The target is a WXG100 family type VII secretion target protein from Lachnotalea sp. AF33-28, or possibly one domain of it. The binder is a nanobody of 119 residues.

Target sequence: MTGEEIDREYQRAAMRAEELESLAAGLRRLSGEEYESALSDIRCAWRGESAQQYLRRANELSQEIMHCSAELLMSAQSLRAEAAAVRDAKKRAAVRAN

Starting nanobody: QVQLVESGGGLVQAGGSLRLSCAASGSISSINVMGWYRQAPGKQRELVATITSSGTPEYADSVKGRFTISRDNAKNTVYLQMNSLKPEDTAVYYCRHFERRGGRTSGYWGQGTQVTVSS

A model of the two together, with the target as the first chain:
């Protein structure tokens, strides 16, 4: 495998990691300021036990979204680390063959 | 198995700065994400910033350009430098640690530190 082929493999893995990171950022935006603004509007306009139950469930959903975002970031981190290790191993093998 | 201790909170005037610290102790996985969340009265807890164990930061849009997250892996400590503070930054700030160990993800919270920004 040439050095250029090894680098292309690495770049493909890095691009997949970027996709995971972009999805993680998207999940954080989904549960971010716009979401909180909507919940604030509900708090002001709707009162009572049913409103409080709805707001508790909405908070639980937001926490689950943040958890999923963290999992995507950890998956991207693992992918980048593995891709780097594979790239380095293949480059060492190519040097020895020369 | 992971304990988190926050420090650095307090009262500051608008435009001022604070630096929060979160020291993690116990058995810590090399694959982790640490970060800061905050909760203002009557609002849900929201993400402020994260940083991976490799040092890659991400920020909520509301704090970009004003807050900087960093970490010292030798001390297992994450920092949040908060500049140009505004009254809307007033909240309890919580340290969060997510880690992957053996295919399982575990999350841990600190006890929180109060940040109050007066106008």

The site is a helical surface that includes target residues E21, R28, M66, H67, E71, L73, M74, Q77 and R80. Numbering runs sequentially along each chain, not by an antibody scheme, and mutated positions are always the binder's. All structures and outcomes here are computed, and none has been tested by experiment. The starting nanobody is the first running best.

## Variant 1

Problem: What follows from S to D at position 54 (CDR2) and F to L at position 98 (CDR3)?

Solution: Predicted binding is reduced, and the running best stands. Originally, the backbone of S54 hydrogen-bonds to target Q77, and F98 lies against target H67, A70 and M74. The variant has no reliable pose, so its contacts cannot explain the loss.

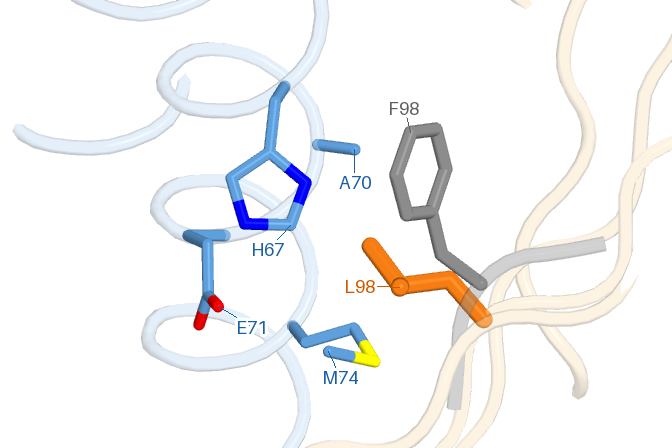
F to L at position 98 beside target H67, A70, E71 and M74, with the old side chain gray, the new orange and the target blue. Dashes in these pictures mark polar contacts in a single prediction; the discussion ignores those that don't recur across predictions.

## Variant 2

Problem: How does CDR2 respond to T to N at position 50, T to V at 56 and E to G at 58?

Solution: The set is predicted to be advantageous and becomes the running best. Position 50 still only grazes target L73. V56 gains packing on target E21, while G58 gives up a salt bridge to target R28. Binder R100 gains a salt bridge and T105 a hydrogen bond, both to target E71. Removing a side chain may let the nanobody settle more closely, though no mutation is isolated.

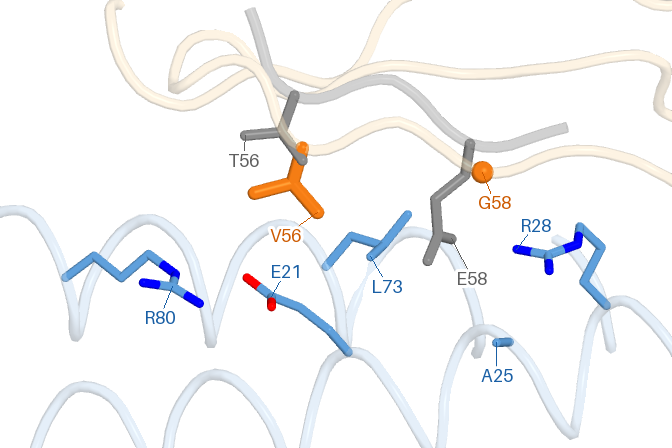
E to G at position 58 and T to V at 56, with target E21, R28 and L73.

## Variant 3

Problem: What does N to T at position 32 do in CDR1?

Solution: Predicted binding is unchanged, and N32 stays. N32 only brushes target M74 and Q77, whereas T32 hydrogen-bonds to Q77 through its backbone, something that needs no particular side chain. Binder T52 also gains packing on Q77, without evident benefit.

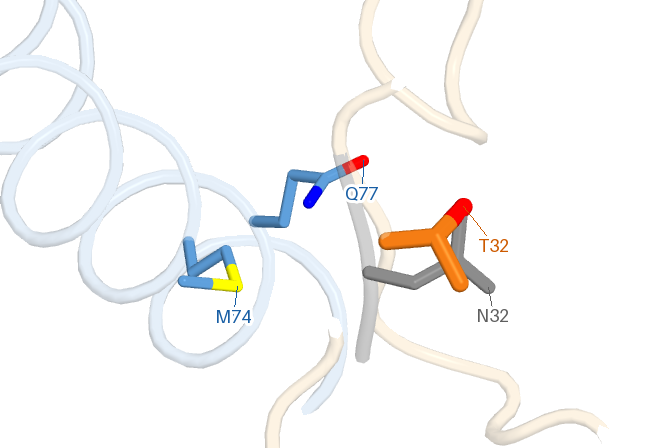
N to T at position 32, near target M74 and Q77.

## Variant 4

Problem: What happens with N to T at position 50 and G to E at 58?

Solution: These reversions are predicted to be damaging and are dropped. Position 50 remains marginal. E58 recovers its salt bridge to target R28, but binder V56 leaves target E21, and R100 and T105 lose their new bonds to target E71. One salt bridge apparently does not repay those losses.

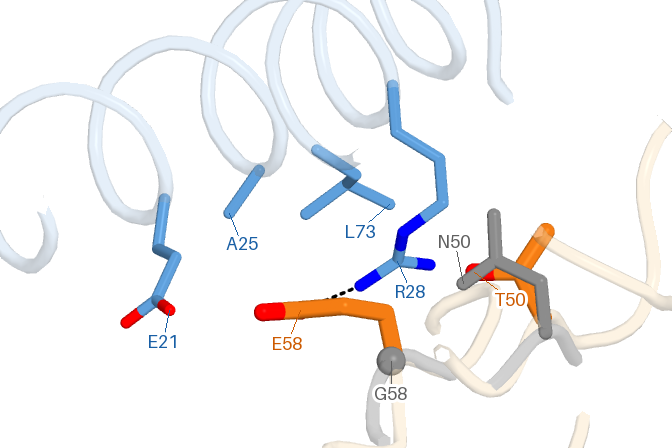
G to E at position 58 and N to T at 50, with target E21, R28 and L73.

## Variant 5

Problem: Does P to T at position 57 in CDR2 matter?

Solution: Predicted binding is improved, giving a new running best. Neither residue has a lasting contact with the target, so contacts do not explain this. Replacing proline may relax the neighbouring backbone.

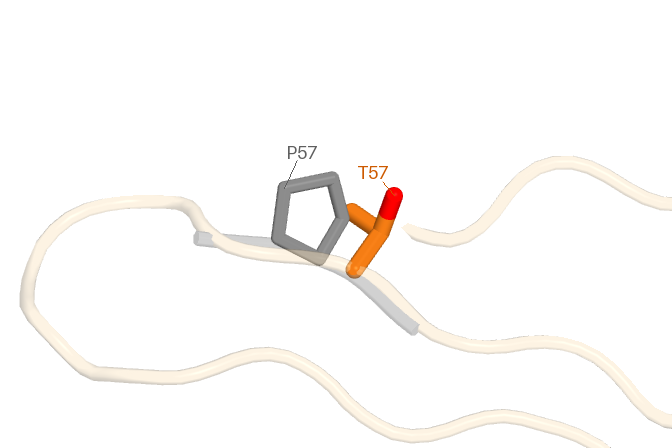
P to T at position 57, with no target residue near enough to draw.

## Variant 6

Problem: How do I to F at position 31 (CDR1) and T to F at 105 (CDR3) fare?

Solution: Predicted binding is sharply reduced, and neither is kept. F31 trades target M74 for A81. F105 reaches target A70 but cannot make threonine's hydrogen bond to target E71. Binder F98 also loses M74, and R100 its bond to the E71 backbone, suggesting that the rings crowd this patch.

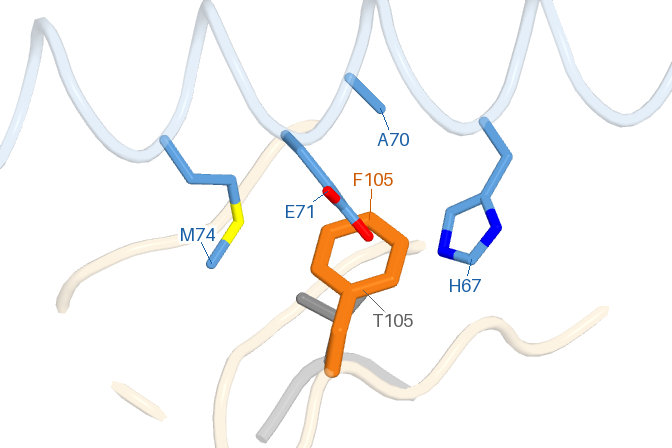
T to F at position 105, with target H67, A70, E71 and M74.

## Variant 7

Problem: What about E to V at position 99 and T to I at 105, both in CDR3?

Solution: The pair is predicted to be damaging and is discarded. Position 99 hardly meets target M74 either way. I105 loses packing on target H67 and the hydrogen bond to target E71, so the missing hydroxyl is a plausible cause.

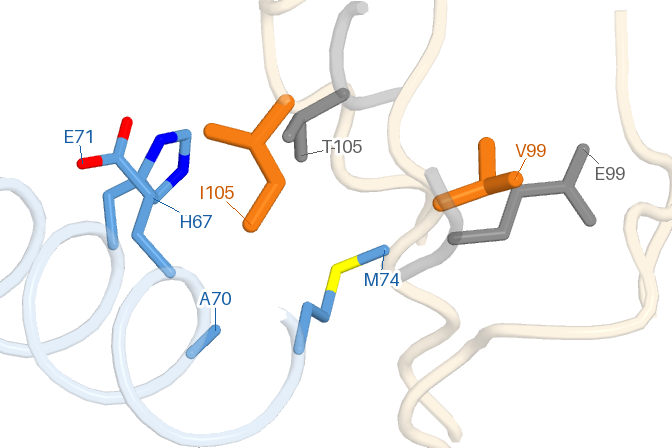
T to I at position 105 and E to V at 99, with target H67, E71 and M74.

## Variant 8

Problem: What comes of V to T at position 56, G to Q at 58 and E to Q at 99?

Solution: Predicted binding is reduced, so the running best holds. T56 adds a hydrogen bond to target E21. Q58 bonds to the backbone of target A24 and rests on R28 and L73, while position 99 stays peripheral. The added contacts do not explain the decline, though a side chain at 58 may hinder the fit.

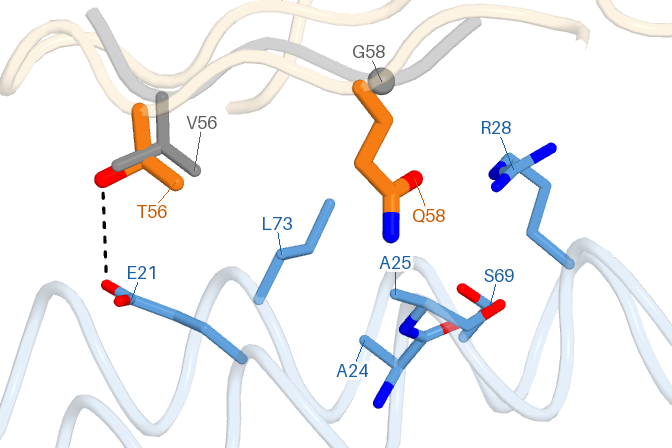
G to Q at position 58 and V to T at 56, with target E21, A24, R28 and L73.

## Variant 9

Problem: What is the effect of G to N at position 58 alone?

Solution: It is predicted to be damaging, and G58 remains. Glycine skims target R28, and asparagine only skims A25, R28 and L73. Together with the E and Q variants, this suggests that the position is best left without a side chain.

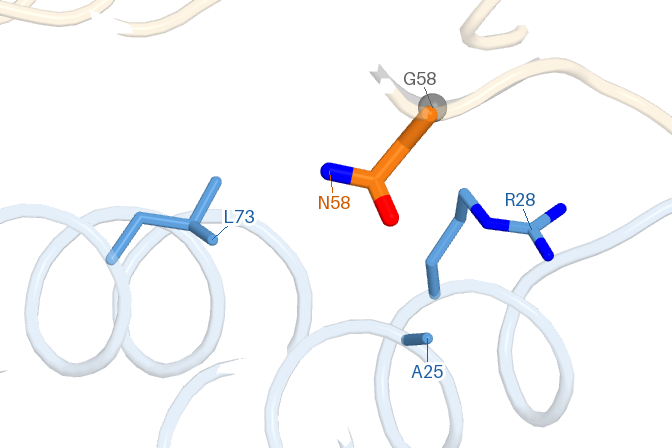
G to N at position 58, near target A25, R28 and L73.

## Variant 10

Problem: How does T to L at position 52 in CDR2 turn out?

Solution: Predicted binding is greatly reduced, and T52 is retained. Both residues sit against target L73 and Q77. With leucine, however, binder N32 loses its backbone bond to Q77, V33 moves from L73 to target M74, and V56 leaves target E21. The larger side chain probably displaces its neighbours.

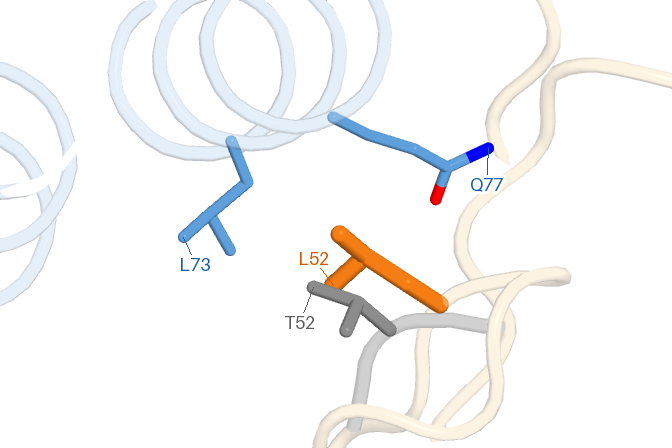
T to L at position 52, against target L73 and Q77.

## Variant 11

Problem: What does S to A at position 30 in CDR1 change?

Solution: The mutation is predicted to be tolerated but is not adopted. Both residues make only glancing contact with target Q77, so the serine hydroxyl seems dispensable.

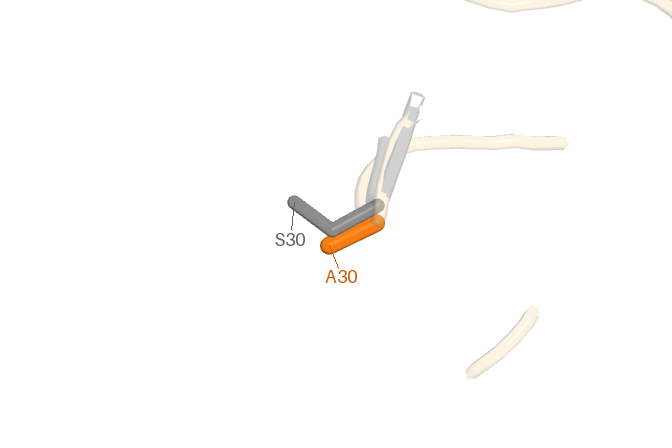
S to A at position 30, with no target residue within drawing range.

## Variant 12

Problem: What results from S to R at position 30, I to L at 31, V to T at 56 and R to N at 100?

Solution: The combination is predicted to be severely damaging and is rejected. The pose shifts. R30 has no stable contact, L31 exchanges target M74 for A81, and T56 still meets target E21. N100 lacks arginine's salt bridge to target E71, its hydrogen bonds to the E71 backbone and S75, and its close packing on M74. Losing that reach and charge is a likely contributor, though not isolated.

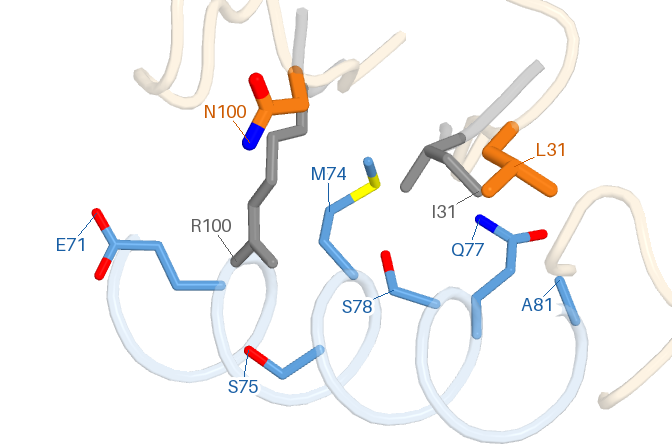
I to L at position 31 and R to N at 100, with target E71, M74, S75 and A81.

## Variant 13

Problem: Where do I to L at position 31 and T to G at 52 lead?

Solution: Predicted binding is reduced, and both are set aside. L31 keeps isoleucine's contacts with target M74 and Q77. G52 loses target L73 and scarcely reaches Q77, while binder F98 loses M74. Position 52 may need a compact side chain, larger than glycine and smaller than leucine.

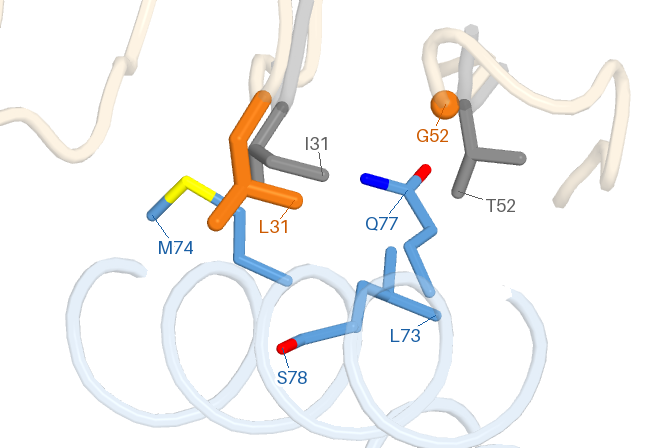
I to L at position 31 and T to G at 52, with target L73, M74 and Q77.

## Variant 14

Problem: How do I to P at position 31 and S to D at 54 perform?

Solution: Together they are predicted to be advantageous, and the running best takes both. P31 preserves packing on target M74 and Q77 and may stiffen CDR1. Where S54 grazed Q77, D54 packs against it and forms a salt bridge with target R80. Binder V33 also gains M74. Either mutation could account for the gain.

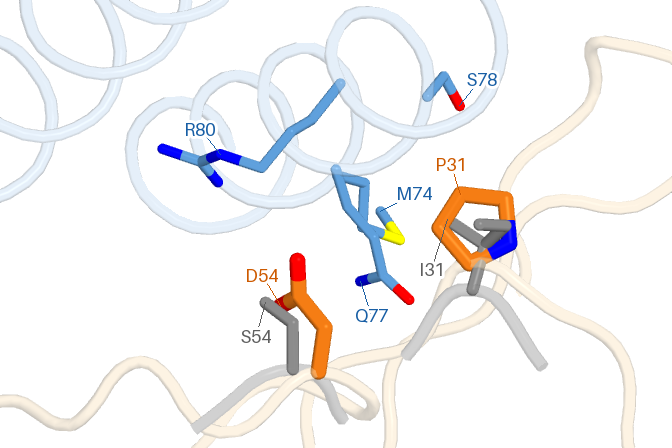
I to P at position 31 and S to D at 54, with target M74, Q77 and R80.

## Variant 15

Problem: What follows from S to P at position 30, S to W at 53, V to I at 56 and F to A at 98?

Solution: Predicted binding is drastically reduced, and none is kept. No dependable pose emerges, so the cause is uncertain. Tryptophan replaces a serine that hydrogen-bonds to target Q77, and alanine removes the ring covering target H67, A70 and M74. Either could matter, as could the changes at 30 and 56.

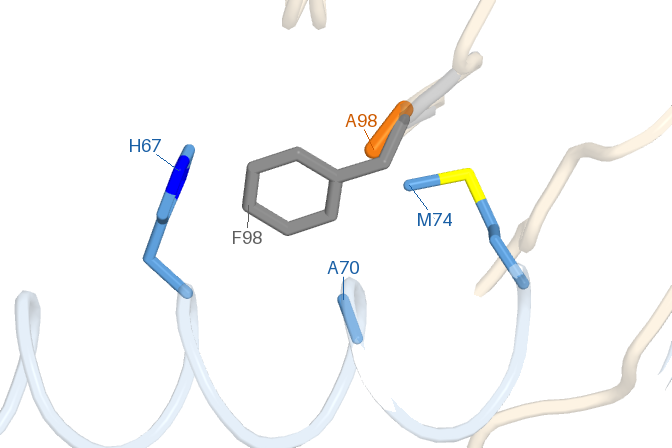
F to A at position 98, laid onto the earlier design's pose, with target H67, A70 and M74.

## Variant 16

Problem: What does F to Y at position 98 do?

Solution: Predicted binding is unchanged, so F98 stays. Both rings cover target H67, A70 and M74, and the added hydroxyl finds no evident partner.

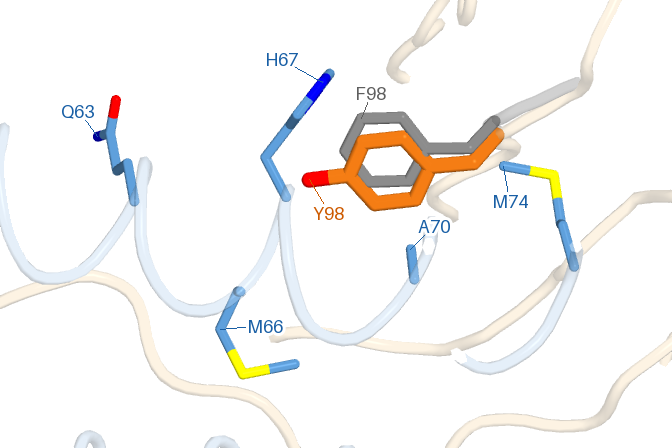
F to Y at position 98, with target H67, A70 and M74.

## Variant 17

Problem: What happens with P to I at position 31, N to T at 50, D to T at 54 and Y to Q at 59?

Solution: The set is predicted to be heavily damaging and is dropped. I31 keeps target M74 but loses Q77, and T50 loses asparagine's faint contacts. Uncharged T54 cannot form the salt bridge to target R80, and Q59 lacks the backbone hydrogen bond that Y59 makes to target R28. These losses may add up.

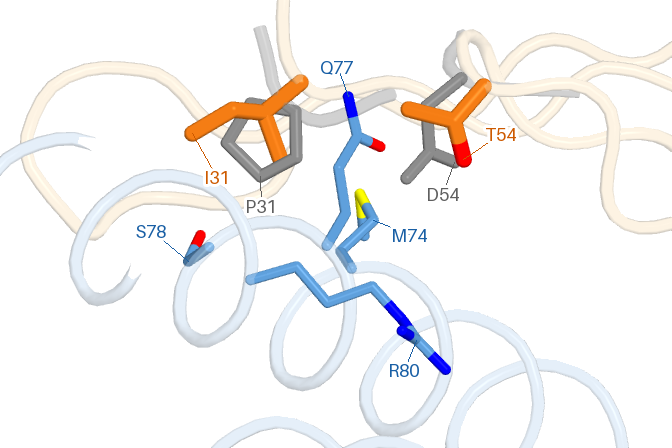
P to I at position 31 and D to T at 54, with target M74, Q77 and R80.

## Variant 18

Problem: How do S to N at position 30, S to G at 53, Y to K at 59 and F to L at 98 fare?

Solution: Predicted binding is improved, and this becomes the running best. N30 gains a hydrogen bond to target Q77 as G53 gives one up. K59 keeps the backbone bond to target R28. L98 holds target H67 and M74 without A70, and binder Y37 gains packing on target M66. No single mutation can be credited. Both mutations of variant 1 are now present, so their effect seems to depend on context.

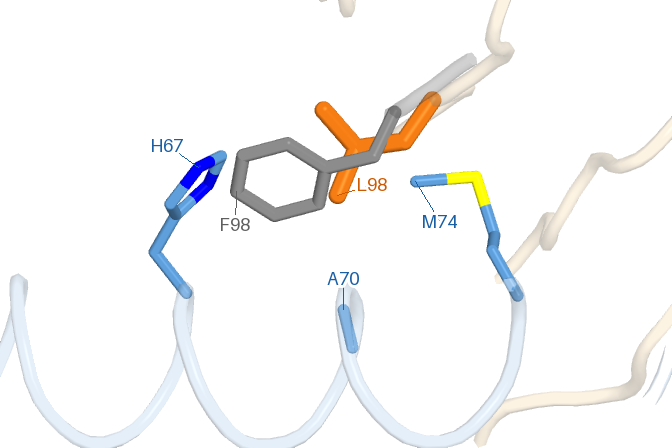
F to L at position 98, with target H67, A70 and M74.

## What this target wants

Variant 18 is the best design overall, with a confidently modelled interface and far better predicted binding than the start.

Final nanobody: QVQLVESGGGLVQAGGSLRLSCAASGSISNPNVMGWYRQAPGKQRELVANITGDGVTGKADSVKGRFTISRDNAKNTVYLQMNSLKPEDTAVYYCRHLERRGGRTSGYWGQGTQVTVSS

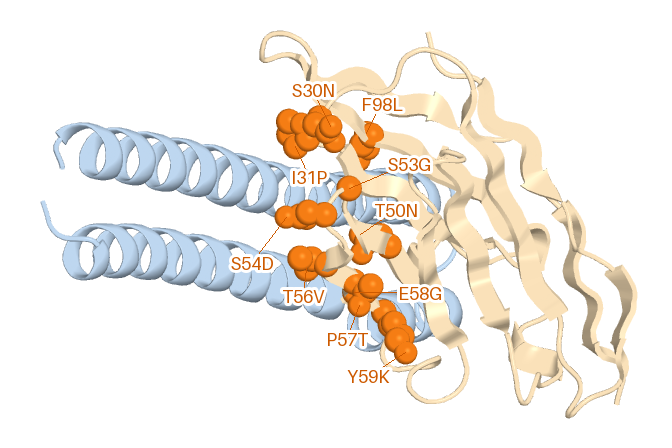
The final complex, with the target pale blue, the binder pale orange and side chains that differ from the start as orange spheres.

The predictions favor nonpolar packing on target M74, supplied by binder P31, V33 and a sizeable hydrophobic residue at 98, where F, Y and L each serve in some context. Beside it, they favor a long positive side chain at binder position 100 and a small hydroxyl at 105, both engaging target E71.

Target Q77 takes hydrogen bonds from binder N30 and the N32 backbone, and packing from D54. That aspartate's salt bridge to target R80 is not among the final contacts, so it may be inessential. In CDR2, the predictions favor compact T52 on target L73, V56 on target E21, threonine over proline at 57 and glycine at 58. The binder's K59 backbone and framework L47 meet target R28, while framework Y37 rests on target M66.

The predictions argue against leucine at binder position 52 and a side chain at 58. Less certainly, since these changes came with others, they disfavor glycine at 52, a ring as large as phenylalanine at 31, a hydrophobic residue at 105 and the loss of R100.